The target is small ribosomal subunit protein bS6 from Staphylococcus aureus: MRTYEVMYIVRPNIEEDAKKALVERFNGILATEGAEVLEAKDWGKRRLAYEINDFKDGFYNIVRVKSDNNKATDEFQRLAKISDDIIRYMVIREDEDK

The starting binder is an antibody Fv: VH: QVQLQESGPGLVKPSETLSLTCTVSGFSITDYEVHWVRQAPGKGLEWLGVINKDGKTYYNTPFTSRLTISVDTSKNQFSLKLSSVTAADTAVYYCARSLFNSLRHWGQGTLVTVSS VL: EIVLTQSPDFQSVTPKEKVTITCRASQSEGPFVHWYQQKPDQSPKLLIKHDDWLQSGIPSRFSGSGSGTDFTLTINSLEAEDAATYYCQQHVNGKITFGQGTKLEIK

Here is the predicted structure of the unmutated complex.
């Protein structure tokens, strides 16, 4: 059983209702294929370390996930990669990041 | 396991170039960035710079004319060169891997003394 | 450029006391503050990232809070092993800034 840290940033000019739906959908992906969401944190809009696509800010989200496989996190990455609203994401296996 | 290890000469003469390497393992060098930070004896942490995943370099302002940071992906190494050193450059030098905007993993540090 | 100013620079503390360290940013642009602990002859260790997210393996007596330009690190019921120097940090416009550090010593 492994723990993953999933971090993603949503573009700052998204409409509030659209952001809520997107976050619910993407966090929901992480609760599939036998995976369990341990913690989900939303820090709101924050200044980025680097400009991304001319954005200086973004909505930061972190989800900690427990699973014995990579299926939920792989699907998350696939969908995040093609989303126009997610400007940055990263998935870390905590046992590999020790 | 994520590991970072600094290496290089411990003694450098004034006016010469300080050259260090950071050898990394346990992560994909193309997915993360490594920062250089130093600490003079008895002093605080001083950030030097970074080369990011896009190959762009960012340097702390006082060092922009003297500092070069680079990466060799075939060797899993990051490099730091600081030219025209003086005694003020005596410090412990660290490399550290960032996760987004914080420095999660640090090397052990290597002391570099600038002395005649 | 951003300057992070910590307070106090130094504090002599008694075990079991509550300790508060502050970090004030010169600009209120909304970046996160991260906190590090450094013991003598050791590398810094990340304690808290993103203002208030306690890192795995860090004792629950540590907490972070703050917003805007004012951030705090709190140690509830100080332990002897907490004697160390503490740094706050931000990363914005590609550059990292550290506070000057706060040294805690045991009385």
């Amino acid at each position: 059983m492994r723990t993953y840290e999933v971090m993603y940033i949503v573009r700052p000019n998204i409409e509030e209702d659209a952001k809520k739906a997107l976050v619910e959908r993407f966090n929901g992906i992480l609760a599939t294929e036998g995976a369990e969401v341990l913690e989900a944190k939303d820090w709101g809009k924050r200044r980025l370390a680097y400009e991304i696509n001319d954005f200086k800010d973004g909505f930061y989200n972190i989800v900690r996930v427990k699973s014995d496989n990579n299926k939920a996190t792989d699907e998350f990455q696939r969908l995040a990669k093609i989303s126009d609203d997610i400007i940055r994401y990263m998935v870390i296996r905590e046992d590999e990041d020790k | 396991q994520v590991q970072l290890q600094e290496s290089g000469p411990g003694l450098v003469k004034p006016s010469e170039t300080l050259s260090l390497t950071c050898t990394v393992s346990g992560f994909s060098i193309t997915d993360y960035e490594v920062h250089w930070v130093r600490q003079a004896p008895g002093k605080g942490l001083e950030w030097l710079g970074v080369i990011n995943k896009d190959g762009k370099t960012y340097y702390n302002t006082p060092f922009t004319s003297r500092l070069t940071i680079s990466v060799d992906t075939s060797k899993n190494q990051f490099s730091l060169k600081l030219s025209s050193v003086t005694a003020a450059d005596t410090a412990v030098y660290y490399c550290a891997r960032s996760l987004f905007n914080s420095l999660r993993h640090w090397g052990q540090g290597t002391l570099v003394t600038v002395s005649s | 450029e951003i300057v992070l100013t910590q307070s106090p620079d130094f504090q002599s503390v008694t075990p079991k006391e509550k300790v508060t360290i502050t970090c004030r940013a010169s600009q209120s642009e909304g970046p996160f503050v991260h906190w590090y602990q450094q013991k003598p002859d050791q590398s810094p260790k990340l304690l808290i990232k993103h203002d208030d997210w306690l890192q795995s393996g860090i004792p629950s007596r540590f907490s972070g809070s703050g917003s805007g330009t004012d951030f705090t690190l709190t140690i509830n019921s100080l332990e002897a092993e907490d004697a160390a120097t503490y740094y706050c940090q931000q990363h914005v416009n590609g550059k990292i800034t550290f506070g000057q550090g706060t040294k805690l010593e045991i009385k």

The site spans a sheet bearing Met7, Trp43, Tyr60 and Met90, the stretch from Arg46 to Tyr50, and an acidic end around Asp97. Target residues have no prefix; H: and L: mark the binder's heavy and light chains, each numbered sequentially. All structures are computed, and every outcome comes from comparing predicted interfaces, not from measurement.

Would L:E29D with L:D52S be expected to raise or lower the starting design's binding? Lower it, most likely. In CDR-L1, L:Asp29 gains a salt bridge to Arg47, but in CDR-L2, serine loses the hydrogen bond that L:Asp52 makes to Trp43. The salt bridge from H:Arg104 to Asp97 also goes, and the losses may outweigh the gain.

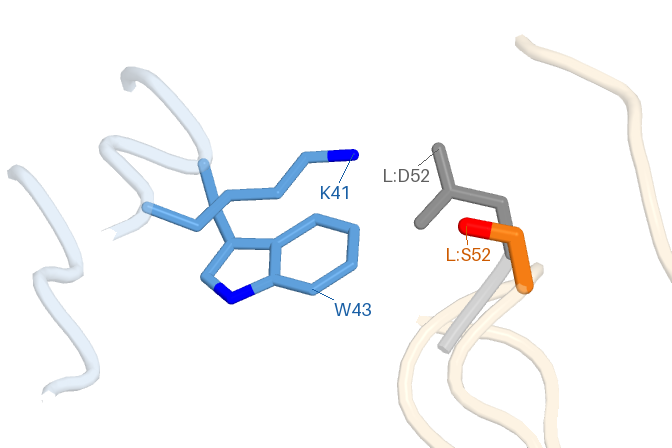
L:D52S beside Lys41 and Trp43, with the old side chain gray, the new one orange and target residues blue. Dashes in these pictures mark polar contacts in a single prediction; only those that persist from model to model count as bonds in the text.

What binding outcome is expected from L:E29Y with L:D52I? Likely much weaker binding than the start. Tyrosine only brushes Arg47, as the glutamate does, while isoleucine rests against Lys41 and cannot hydrogen-bond to Trp43. Removing two negative charges near basic target residues is a plausible cost.

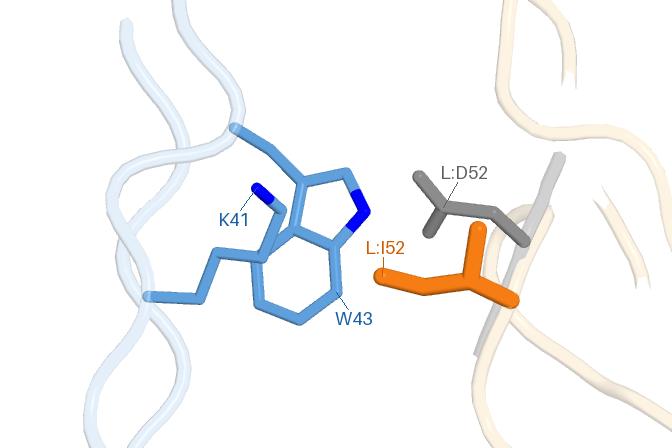
L:D52I beside Lys41 and Trp43.

Do H:F100M, L:D52S and L:N93D help or hurt? Neither, by prediction, so the starting design stays. In CDR-H3, methionine keeps phenylalanine's contacts with Met7 and Met90. In CDR-L3, L:Asp93 adds a salt bridge to Arg47, perhaps offsetting the bond to Trp43 that L:Ser52 gives up.

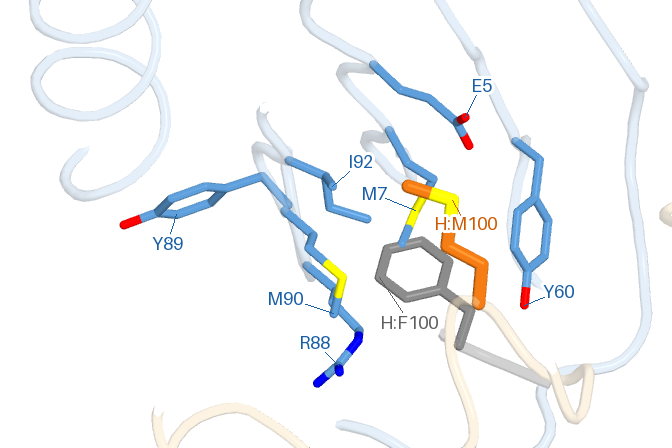
H:F100M among Glu5, Met7, Met90 and Ile92.

Is complex formation favoured or disfavoured by L:P31A? Favoured, the prediction says, and this becomes the best design so far. Proline and alanine both lie against Arg47, so the contacts do not explain the gain. Removing proline's ring may let CDR-L1 settle more comfortably.

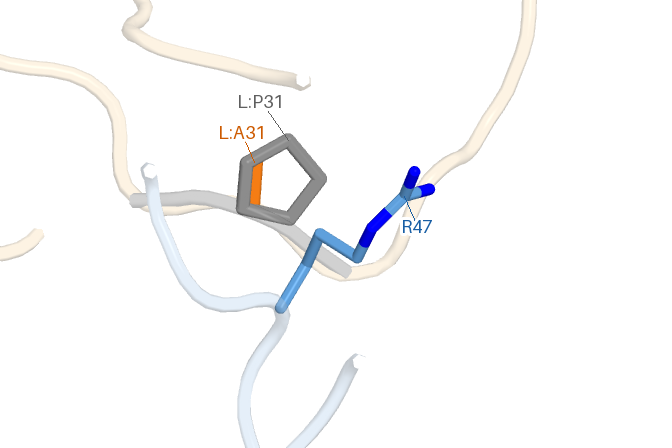
L:P31A against Arg47.

Would adding L:E29D and L:N93D be expected to raise or lower binding? Raise it slightly, most likely, and both are kept. The shorter L:Asp29 loses the salt bridge that glutamate now makes to Arg47, while L:Asp93 turns a hydrogen bond with that arginine into a salt bridge and retains its backbone bond to Ala49. Arg47 may be better served from CDR-L3, though neither mutation is tested alone.

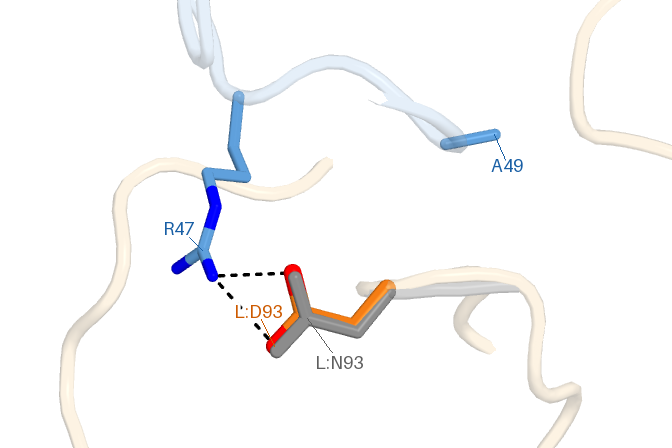
L:N93D with Arg47 and Ala49.

How should H:L99A, H:N101E and L:V92A compare with the best design so far? Predicted binding is comparable, and they are set aside. H:Glu101 keeps asparagine's hydrogen bond to Tyr60 and adds packing against Ala49 and Tyr60. The alanines surrender the contacts of H:Leu99 with Met90 and Ile92 and most of L:Val92's with Arg47, which may cancel that gain.

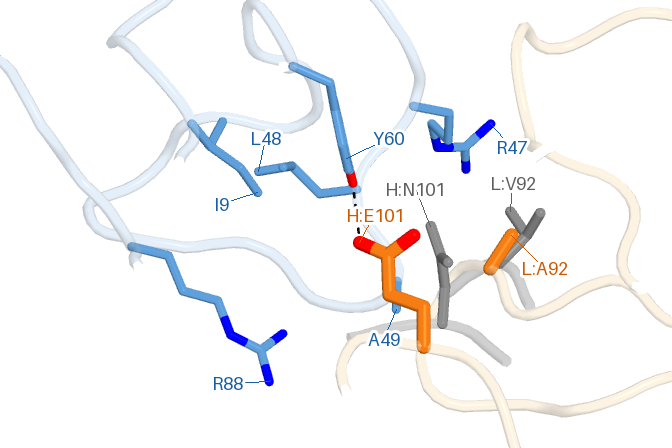
H:N101E and L:V92A near Arg47, Ala49 and Tyr60.

Does H:N101L with L:W53V help or hurt? It is predicted to hurt badly. Leucine touches Tyr60 but cannot hydrogen-bond to it. The broad ring of L:Trp53 bonds to Glu5 and covers Glu39, Lys41, Trp43, Ile62 and Arg64, whereas valine reaches only Trp43. The binder also shifts on the target, and the blame cannot be divided.

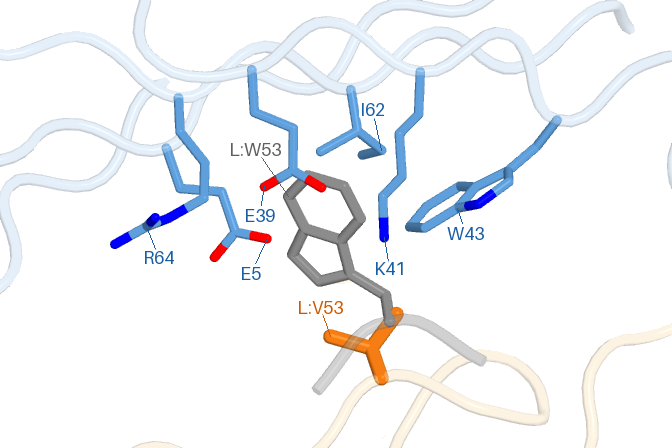
L:W53V facing Glu5, Lys41, Trp43, Ile62 and Arg64.

Do H:F100M, L:V92A and L:G94V favour or disfavour the complex? Neither; its formation is modelled as about unchanged. Methionine covers most of phenylalanine's patch, missing Tyr60, and L:Ala92 draws back from Arg47. L:Val94 preserves glycine's bond to Ala49, which runs between backbones and needs no particular side chain.

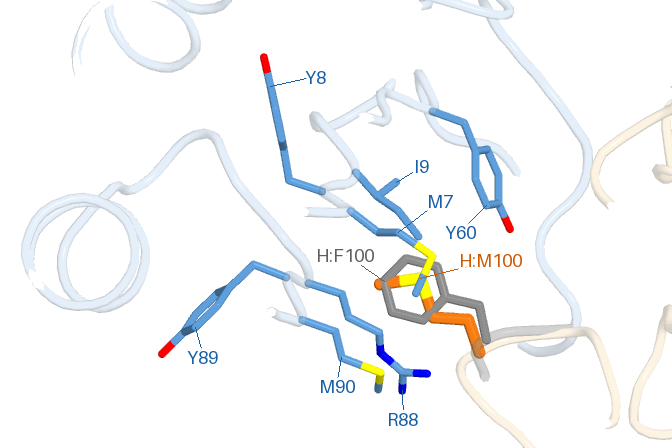
H:F100M among Met7, Ile9, Tyr60, Arg88 and Met90.

Would H:F100N be expected to raise or lower binding? Neither; it would likely stay about level. Phenylalanine contacts Met7, Ile9, Tyr60, Arg88, Tyr89 and Met90, and the small, polar asparagine retains only Met7. The contacts do not explain this tolerance, a warning that a well-packed residue need not be essential.

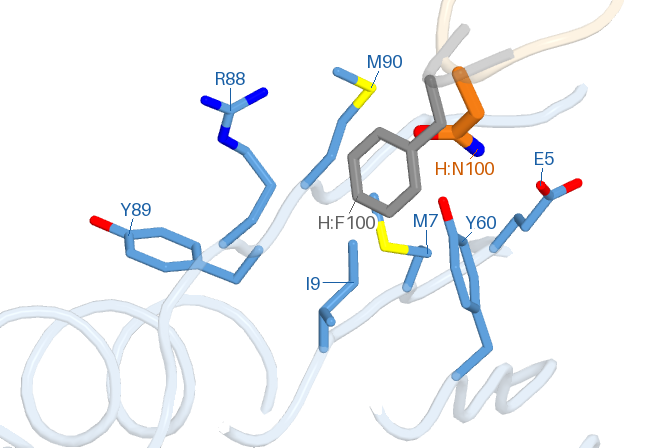
H:F100N with Met7, Ile9, Tyr60 and Met90.

What is the expected effect of H:V50M, L:F32I and L:H91M? Binding is likely impaired severely. H:Met50 reaches the target's Tyr50, but L:Met91 loses histidine's contact with that ring, and L:Ile32 loses phenylalanine's with Trp43. Lost aromatic packing could be responsible, though this round isolates no mutation.

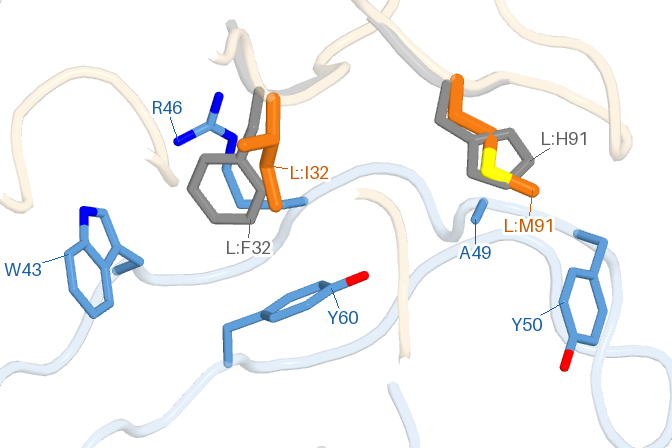
L:F32I and L:H91M near Trp43, Ala49, Tyr50 and Tyr60.

Does L:D29W with L:W53I help or hurt? Neither, as modelled. L:Trp29 only grazes Arg47, like the aspartate. L:Ile53 loses the Glu5 bond and much of tryptophan's reach but holds Trp43 and Ile62. Tryptophan thus seems replaceable here, and the earlier drop with valine may reflect its smaller size, the accompanying H:N101L, or both.

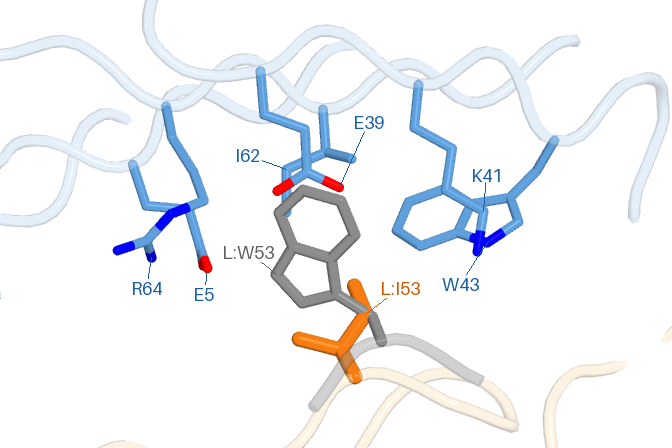
L:W53I facing Glu5, Trp43 and Ile62.

Is complex formation favoured or disfavoured by H:H105Y? Disfavoured, by prediction. Histidine hydrogen-bonds to both the side chain and backbone of Asp97; tyrosine trades the backbone bond for one to Glu96. The bonds from H:Asn101 to Tyr60 and L:Trp53 to Glu5 also vanish, suggesting that the larger ring disturbs the wider fit.

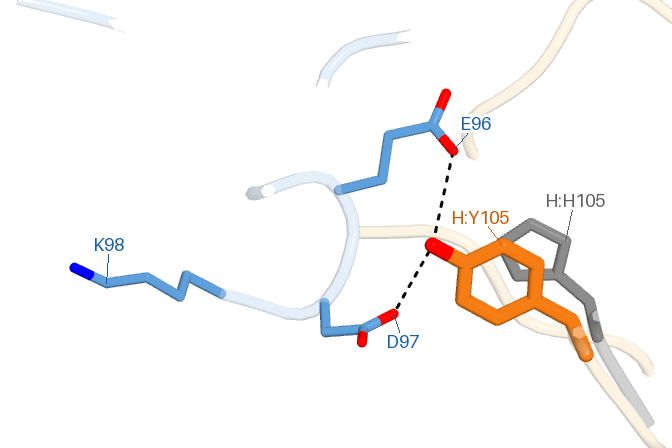
H:H105Y beside Glu96, Asp97 and Lys98.

Would H:N101E, L:D52S and L:V92A be expected to raise or lower binding? Raise it, most likely, and all three are carried forward. H:Glu101 again lies against Ala49 and Tyr60, keeping the Tyr60 hydrogen bond. L:Ser52 gives up bonds to Lys41 and Trp43, and L:Ala92 eases off Arg47, yet the backbones of L:Gly30 and L:Ala31 now bond to Arg46, and H:Glu33 pairs with Arg88. The earlier neutral round with H:N101E and L:V92A has H:L99A in place of L:D52S, so keeping the leucine, adding the serine, or both may make the difference.

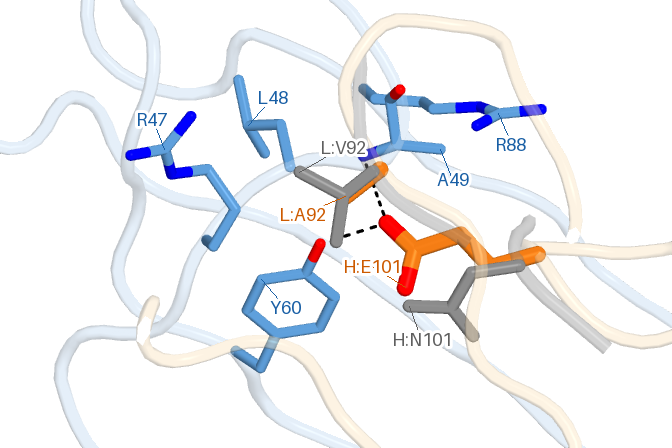
H:N101E and L:V92A with Arg47, Ala49, Tyr60 and Arg88.

How is L:D29E with L:G30D expected to compare with this new design? Binding is likely comparable, and neither is kept. The longer glutamate regains a salt bridge to Arg47, while L:Asp30 repeats glycine's backbone bonds to Arg46 and Arg47. With L:Asp93 already paired to Arg47, another acid may add little.

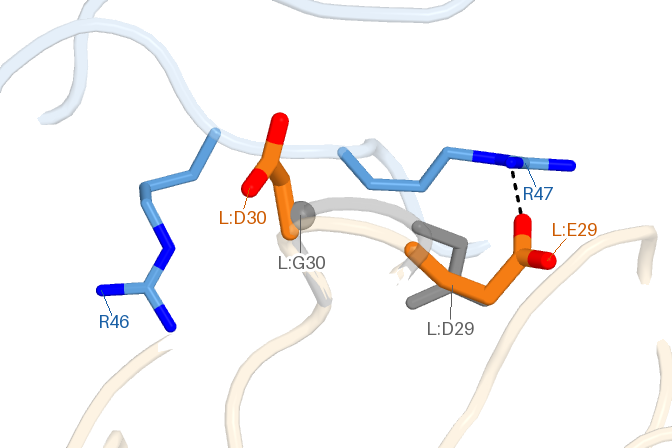
L:D29E and L:G30D beside Arg46 and Arg47.

Do H:E33I, H:E101M and L:F32Y help or hurt? They hurt predicted binding greatly. Isoleucine forfeits the bonds of H:Glu33 to Tyr50 and Arg88, and methionine that of H:Glu101 to Tyr60. L:Tyr32 stays on Trp43 but leaves Arg46 and Tyr60 for Lys41 and Ile62. The binder moves, perhaps because its polar anchors are gone, though the added hydroxyl could also contribute.

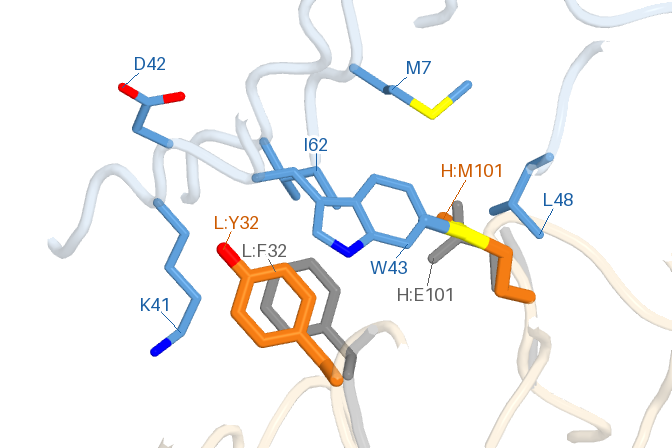
H:E101M and L:F32Y near Lys41, Trp43, Leu48 and Ile62, with the old binder laid onto the new pose.

Is the complex favoured or disfavoured by L:F32W, L:D51E and L:H91I? Neither; predicted formation is essentially unaffected. Each replacement does its predecessor's job: tryptophan sits against Trp43, Arg46 and Tyr60, glutamate pairs with Arg46, and isoleucine contacts Ala49.

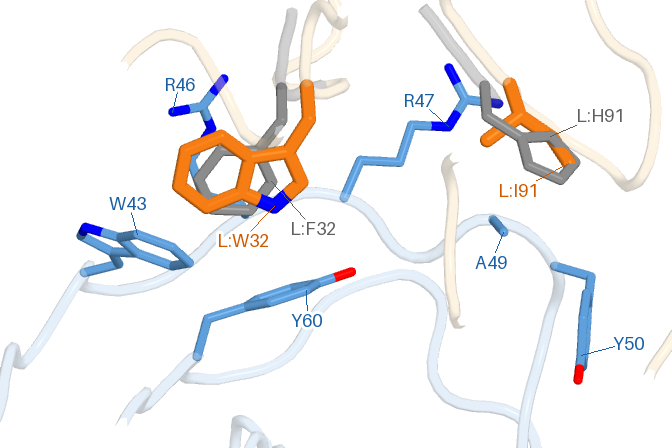
L:F32W and L:H91I with Trp43, Arg46, Ala49 and Tyr60.

The best design overall carries H:N101E, L:E29D, L:P31A, L:D52S, L:V92A and L:N93D. Its interface is modelled with confidence, and it is predicted to bind far better than the start: VH: QVQLQESGPGLVKPSETLSLTCTVSGFSITDYEVHWVRQAPGKGLEWLGVINKDGKTYYNTPFTSRLTISVDTSKNQFSLKLSSVTAADTAVYYCARSLFESLRHWGQGTLVTVSS VL: EIVLTQSPDFQSVTPKEKVTITCRASQSDGAFVHWYQQKPDQSPKLLIKHDSWLQSGIPSRFSGSGSGTDFTLTINSLEAEDAATYYCQQHADGKITFGQGTKLEIK

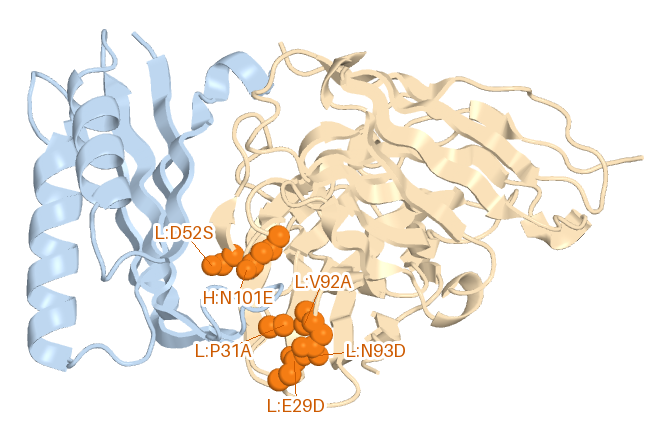
The final complex, with the target pale blue, the binder pale orange and side chains that differ from the start as orange spheres.

Against this target, the predictions favour acids facing the arginines: L:Asp93 for Arg47, aspartate or glutamate at L:51 for Arg46, and H:Glu33 for Arg88 as well as Tyr50. They favour alanine over proline at L:31, and backbone hydrogen bonds from CDR-L1 and CDR-L3 to Arg46, Arg47 and Ala49. On the sheet, they point to phenylalanine or tryptophan at L:32, a hydrophobic side chain at L:53 that reaches Trp43 and Ile62, and H:Glu101 bonding to Tyr60, with H:Leu99 retained over Met90 and Ile92. Most of these preferences are inferred from grouped mutations.

H:100 tolerates methionine or asparagine, and further acids near Arg47 bring no predicted gain. The predictions argue against tyrosine in place of H:His105 beside Asp97, and against combinations that swap the polar residues at H:33, H:101 or L:52 for hydrophobic ones or remove the ring at L:32.